The target was a bacterial IS200/IS605 family transposase.

Target sequence: MPQSLSLLLVHVVFSTKERYPFLNENVREPLYAYMAAAVRNAGCECYRIGGVADHVHLAIRLSRTTSVSELIELLKTSSSKWLKEQSIKKFAWQRGYAVFSVGPDDRDALLTYIDSQAEHHRKISFQDEFRAFLTRYGIAFDERYVWD

Starting minibinder sequence: MSKGKEVRMTMMDVTPEEISIEALDYAASMMGDPEIFDILYSIIMEVFEKAPRDSEVTVRFVTEKGNRGEVEIKIDKDGRAKIEVVLRKKQ

All structures and effects on binding described here were predicted by computer, and none was measured.

## Round 1: Met12Tyr and Ala23Pro

With Met12Tyr and Ala23Pro together, predicted affinity was essentially unaltered, and the starting design remained the reference. Binder position 12, in the first strand, kept its backbone hydrogen bond and side-chain contact with target Tyr97, and the tyrosine also reached Val99. In the first helix, Ala23 had touched target Phe100, while proline also met Val13 and Ala98. The binder shifted, and its Ser20 gained a hydrogen bond to target Arg19, but these additions brought no net benefit.

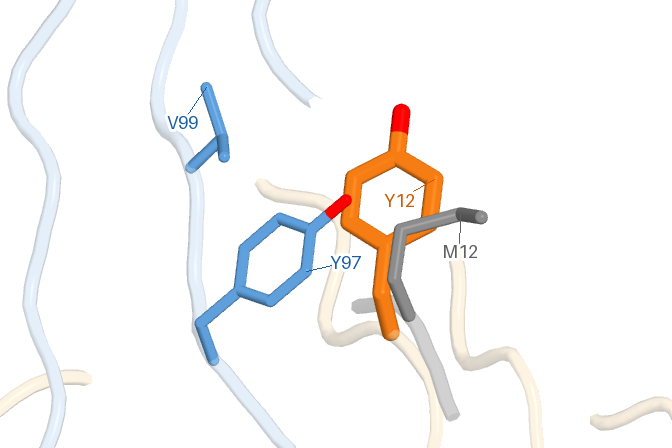
Met12Tyr beside target Tyr97 and Val99, with the old side chain in gray, the new one in orange and target residues in blue. Only one of the repeated predictions is pictured each time, with dashes for its possible hydrogen bonds; some don't hold up in repeat predictions, and the text doesn't count them.

## Round 2: Glu22Pro and Ala23Lys

Relative to the reference, Glu22Pro with Ala23Lys made a far poorer predicted binder, and the pair was dropped. Binder Glu22 had formed a salt bridge with target Arg19 and lain against His55, close to the like-charged Asp54. The variant could not be placed reliably on the target. Proline may have disturbed the helix, or lysine may have been too long and charged for the spot beside target Phe100; the two effects could not be separated.

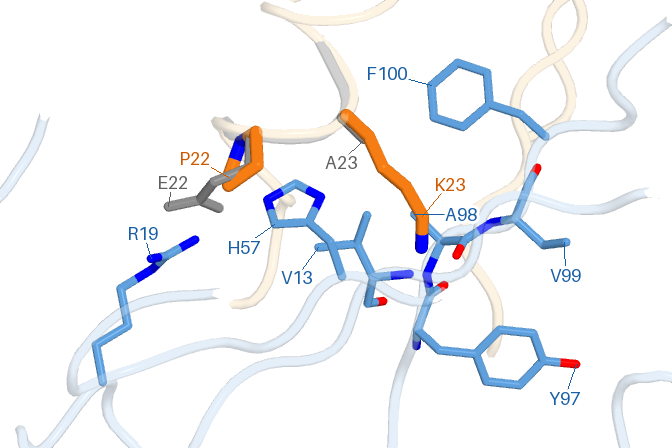
Glu22Pro and Ala23Lys laid onto the earlier pose, near target Val13, Arg19, His57 and Phe100.

## Round 3: Asp13Leu

The predicted affinity of Asp13Leu showed no real departure from the reference, which was retained. In the binder's first strand, Asp13 had made a salt bridge with target Arg95 and a backbone hydrogen bond with Gly96. Leucine only grazed both. As the binder moved, its Ile21, Asp25 and Pro34 met target Phe130, Phe133 and Tyr137, respectively, which may have offset the loss.

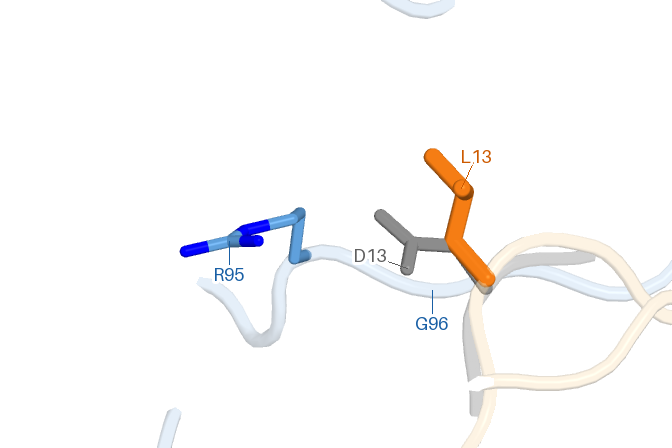
Asp13Leu beside target Arg95 and Gly96.

## Round 4: Arg8Ile and Pro34Lys

The Arg8Ile and Pro34Lys variant's affinity probably stayed level with the reference, and neither change was kept. Binder position 8 bonded to target Ser101 through the backbone, which isoleucine did as well as arginine. Pro34, in the binder's second helix, had no lasting contact. Lysine there approached the like-charged target Arg131, at no evident net cost.

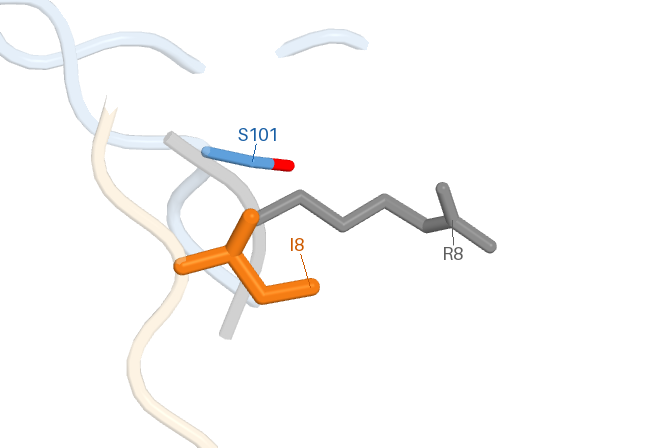
Arg8Ile beside target Ser101.

## Round 5: Tyr26Leu

Tyr26Leu yielded a binder predicted to grip the target far less firmly than the reference, so it was discarded. From the binder's first helix, Tyr26 had nestled among target His11, Phe100, Leu110 and Tyr113. With leucine, no dependable binding arrangement emerged. Although hydrophobic, leucine lacks the reach and flat ring of tyrosine, and it probably could not fill this largely aromatic site.

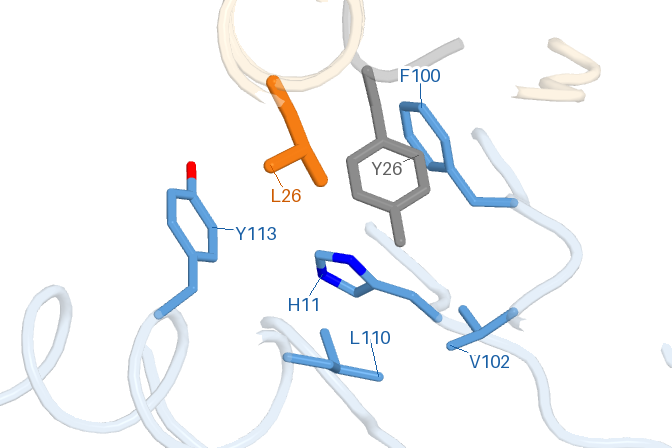
Tyr26Leu among target His11, Phe100, Val102, Leu110 and Tyr113.

## Round 6: Glu22Lys

Predicted affinity was severely compromised by Glu22Lys, and the reference stood. The charge reversal removed the binder's salt bridge to target Arg19 and left the placement of the whole binder uncertain, so no new contacts could be trusted. A long, positive side chain plausibly suited neither the nearby arginine nor the space beside target His55.

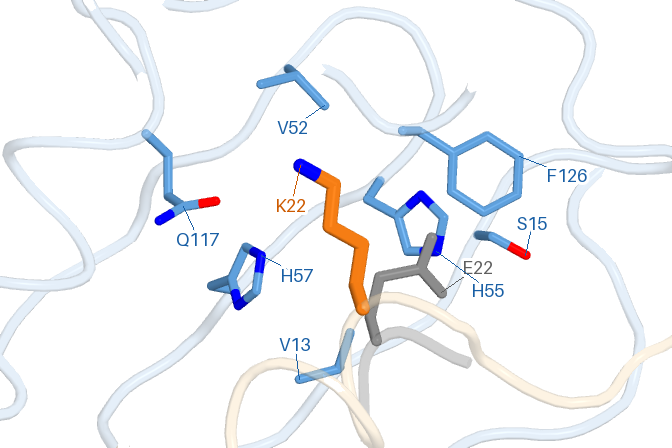
Glu22Lys near target Val13, Ser15, His55 and His57.

## Round 7: Tyr26Asn

Compared with the reference, Tyr26Asn made a much poorer predicted binder and was set aside. Again the model found no convincing fit. Asparagine is short and polar, a poor match for target Phe100 and Leu110. Since leucine had fared similarly, the site appeared to need the size or aromatic character of the binder's tyrosine.

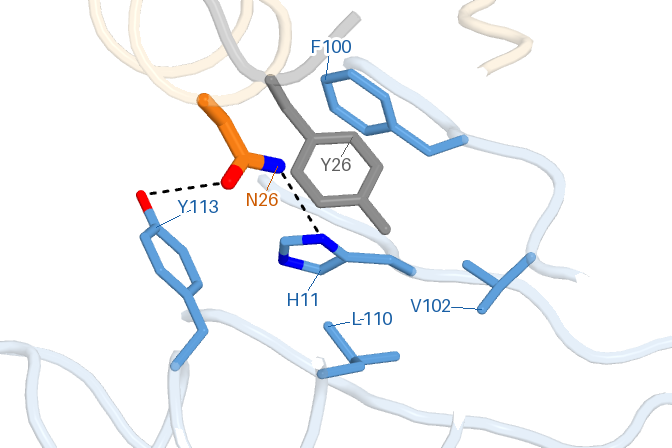
Tyr26Asn among target His11, Phe100, Val102, Leu110 and Tyr113.

## Round 8: Glu22Ala

For Glu22Ala, predicted affinity improved on the reference, and this variant took its place. Alanine kept the contact with target His55, giving up both the salt bridge to Arg19 and the unfavorable approach to Asp54. The binder resettled, and the backbone of its Lys3 formed a hydrogen bond to target Asp106. Taken with the lysine result, this suggested that a small, neutral, helix-friendly residue was worth more here than the salt bridge.

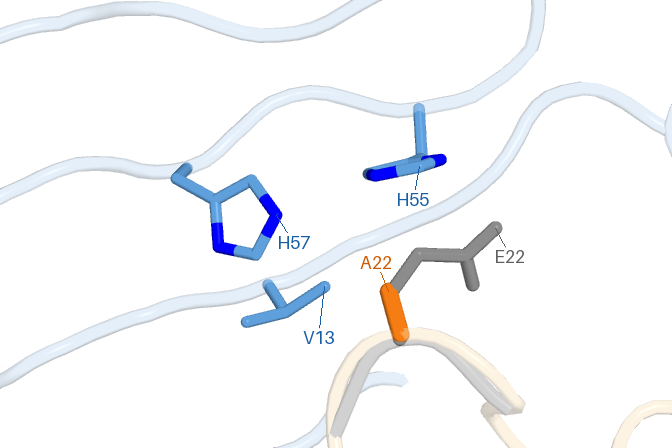
Glu22Ala, with the old binder laid onto the new pose, near target Val13, His55 and His57.

## Round 9: Ile19Gln and Asp38Tyr

With Ile19Gln and Asp38Tyr, modelled affinity stayed about level, leaving the reference unchanged. Ile19, in a binder loop, had a backbone hydrogen bond to target Arg19, whereas glutamine merely brushed Arg19 and Gln94. In the second helix, Asp38 had paired with target Arg136 while lying near the like-charged Glu129. Tyrosine exchanged both for contact with target Phe133, which binder Glu35 also reached. Gains and losses seemed to cancel.

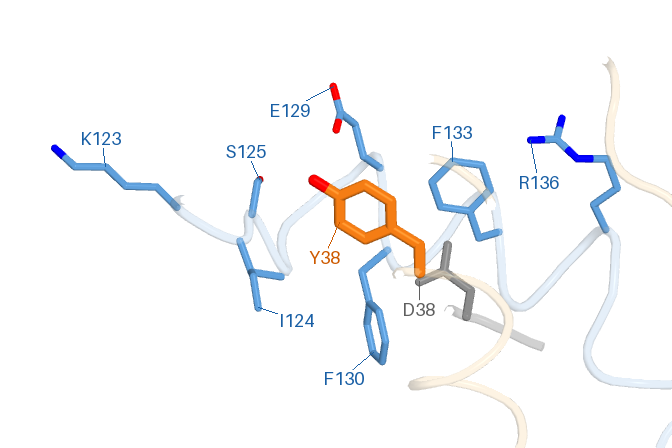
Asp38Tyr near target Glu129, Phe130, Phe133 and Arg136.

## Round 10: Glu56Arg

Glu56Arg gave a binder expected to hold the target about as firmly as the reference, and it was not adopted. Neither side chain at this position in the binder's second strand made sustained contact with the target, which likely explained why reversing the charge mattered so little.

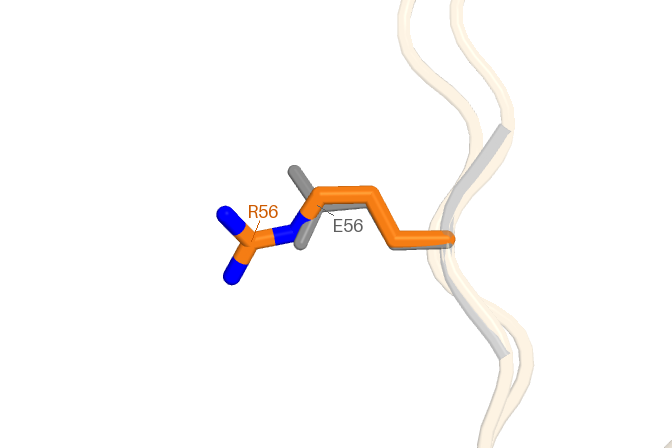
Glu56Arg, with the old binder laid onto the new pose and no target residue close enough to be drawn.

## Round 11: Arg80Gln

Arg80Gln left predicted affinity effectively unaltered and was not carried forward. Arg80, in the binder's fourth strand, had rested against target Arg95 despite their shared positive charge. Glutamine replaced this with a hydrogen bond. Binder Asp38 also gained a salt bridge to target Arg131, and binder Val59 met target Trp147. The contacts looked more favorable and did not explain the level outcome.

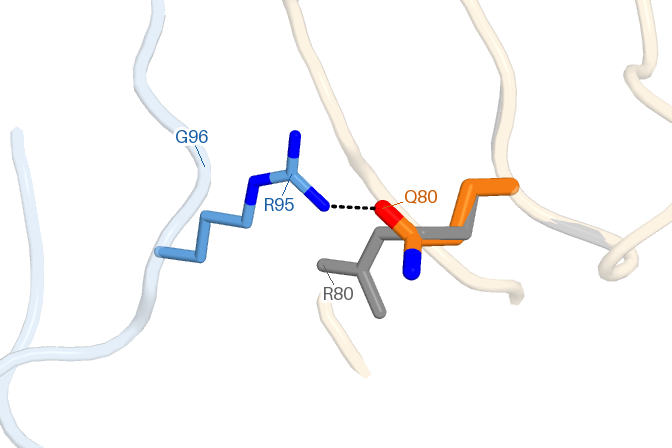
Arg80Gln beside target Arg95 and Gly96.

## Round 12: Glu18Val

Relative to the reference, Glu18Val made a poorer predicted binder and was rejected. Both side chains at this binder loop position touched target Gln94. However, the binder shifted, bringing its Asp13 against target Gly96 and breaking the hydrogen bond from its Lys3 to target Asp106. The short, branched valine may have supported the loop's position less well than glutamate.

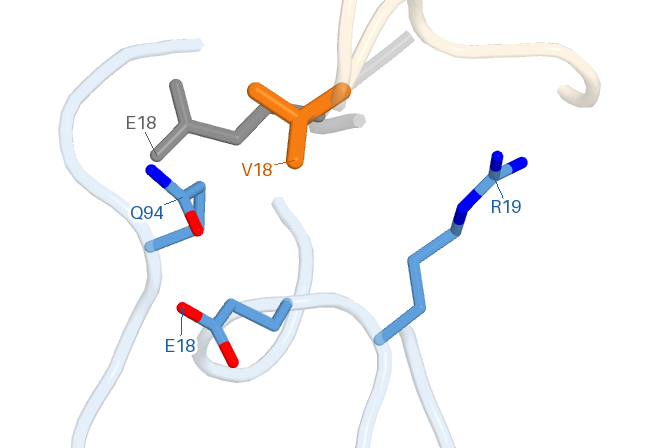
Binder Glu18Val near the target's own Glu18, Arg19 and Gln94.

## Round 13: Ser29Tyr

Ser29Tyr registered a predicted gain in affinity and became the reference, joining Glu22Ala. Ser29, in the binder's first helix, had touched target Tyr113. Tyrosine kept that contact and extended to form a hydrogen bond with the backbone of target Ala109, so its ring and hydroxyl both seemed useful. Farther away, binder Glu35 formed a salt bridge with target Arg144, and binder Asp38 and Glu46 met target Phe141 and Trp147, which may also have contributed.

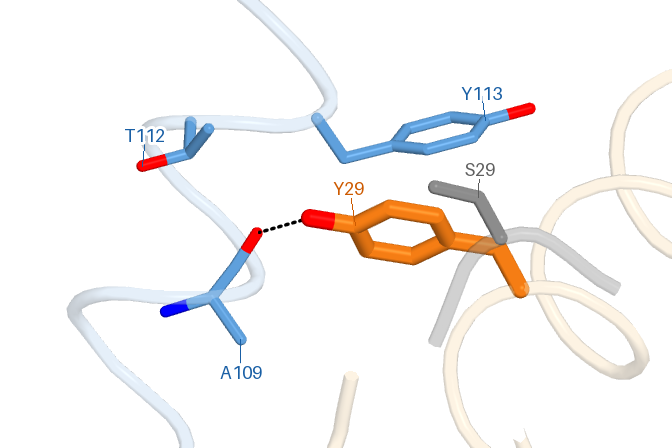
Ser29Tyr beside target Ala109, Thr112 and Tyr113.

## Round 14: Glu18Asp

The Glu18Asp variant's computed affinity sank below the reference, so glutamate stayed. Aspartate still touched target Gln94, but binder Tyr29 lost its hydrogen bond to target Ala109, and binder Ile39 lost contact with target Phe141. Keeping the negative charge was not enough. Since valine had also done worse, glutamate's length may have mattered, though the local contacts did not show how.

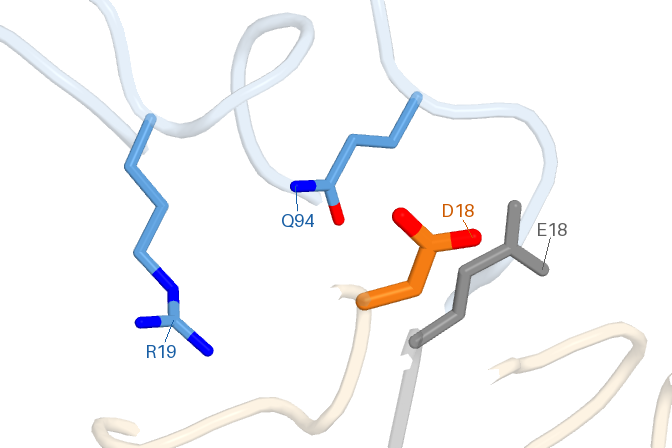
Glu18Asp near target Arg19 and Gln94.

## Round 15: Ala23Gly

Ala23Gly produced a binder with a weaker predicted grip than the reference, and it was dropped. Without the alanine methyl group, binder position 23 scarcely reached target Phe100. In the second helix, binder Asp38 and Ile39 also came away from target Phe141, and binder Ile43 from target Tyr145. Glycine probably left a gap and loosened the first helix, whereas proline, tolerated in round 1, had maintained the nonpolar contact.

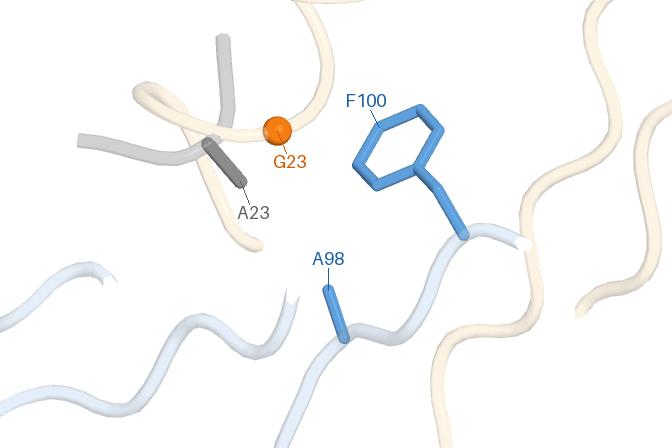
Ala23Gly beside target Ala98 and Phe100.

## Round 16: Ser20Leu and Ile21Pro

Predicted affinity improved with Ser20Leu and Ile21Pro, and both entered the new reference. Ser20, in the loop before the binder's first helix, had only skimmed target Val13 and Ala98. Leucine settled against target Phe14, Ser15, Tyr97 and Ala98. Proline rested on target Arg19, which Ile21 had hardly reached in the previous reference. Binder Met9 also met target Ala98, and binder Glu18 gained a backbone hydrogen bond to target Gln94.

Leucine plausibly filled an underused, mostly nonpolar patch, while proline often suits the start of a helix. Neither was tried alone, so the gain belonged to the pair.

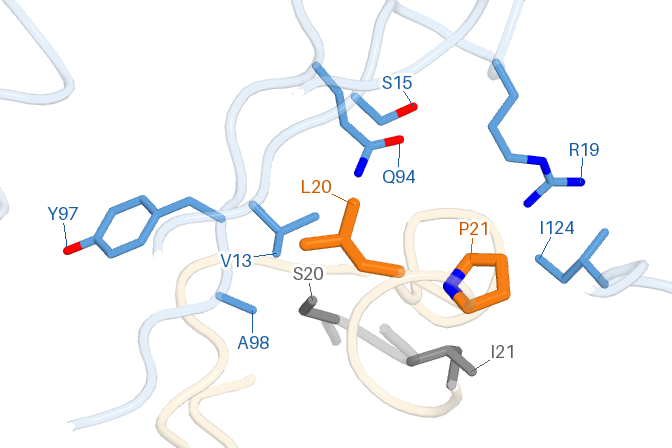
Ser20Leu and Ile21Pro near target Val13, Ser15, Arg19, Tyr97 and Ala98.

## Round 17: Arg8Lys and Met9Ile

Against the reference, Arg8Lys with Met9Ile made a far poorer predicted binder, and neither was kept. Binder position 8 lost its backbone hydrogen bond to target Ser101, retaining only faint contact. Met9 had spanned target Ala98 and Phe100, but isoleucine reached only Phe100. Hydrogen bonds from binder Ser2 and Lys3 to target Asp106, and from binder Glu18 to target Gln94, also disappeared. These conservative-looking changes apparently disturbed the strand pairing, though neither could be blamed individually.

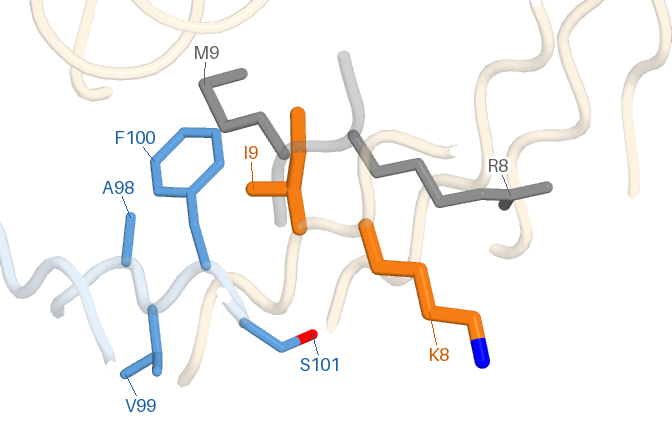
Met9Ile and Arg8Lys alongside target Ala98, Val99, Phe100 and Ser101.

## Round 18: Arg8His and Ile43Val

Arg8His with Ile43Val showed no real departure in predicted affinity, and the reference was retained. Histidine preserved the backbone hydrogen bond to target Ser101, as isoleucine had earlier. Binder position 43, in the second helix, made no lasting contact before or after. At target Asp106, a salt bridge from binder Lys5 replaced the hydrogen bonds from Ser2 and Lys3, apparently an even trade.

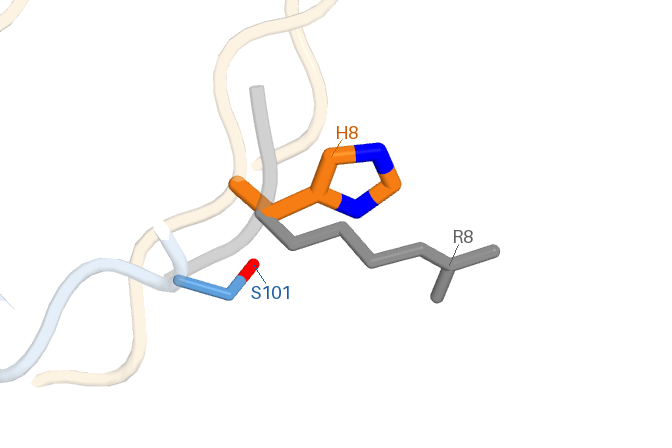
Arg8His beside target Ser101.

## The resulting design

The best design overall was the round 16 variant, carrying Ser20Leu, Ile21Pro, Glu22Ala and Ser29Tyr. It was predicted to bind far better than the starting design, with a confidently modelled interface.

Final sequence: MSKGKEVRMTMMDVTPEEILPAALDYAAYMMGDPEIFDILYSIIMEVFEKAPRDSEVTVRFVTEKGNRGEVEIKIDKDGRAKIEVVLRKKQ

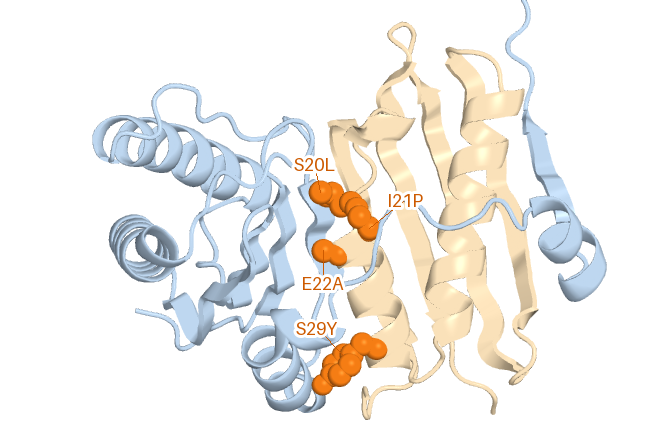
The whole final complex, with the target in pale blue, the binder in pale orange and side chains that differ from the start as orange spheres.

## What the predictions favored

The predictions favored a binder that paired a strand with the target and laid a helix alongside. Binder Arg8, Thr10 and Met12 made backbone hydrogen bonds to target Ser101, Val99 and Tyr97, while the nonpolar Val7, Met9 and Met11 covered target Phe100 and Ala98. Position 8 accepted different side chains in variants that preserved this pairing.

On the binder's helix, the preference was for a large aromatic residue at 26, a small neutral one at 22 and a compact nonpolar one at 23. Tyrosine at 29 suited target Ala109 and Tyr113. Just upstream, leucine at 20 with proline at 21 was favored, as was glutamate at 18.

The changes to avoid were leucine or asparagine at 26, lysine at 22, glycine at 23, valine or aspartate at 18, and the pairs Glu22Pro with Ala23Lys and Arg8Lys with Met9Ile. Altering charges at binder positions 13, 38, 56 and 80 brought no net predicted benefit. Overall, the predictions rewarded a close side-chain fit around the paired strand and first helix more than individual salt bridges.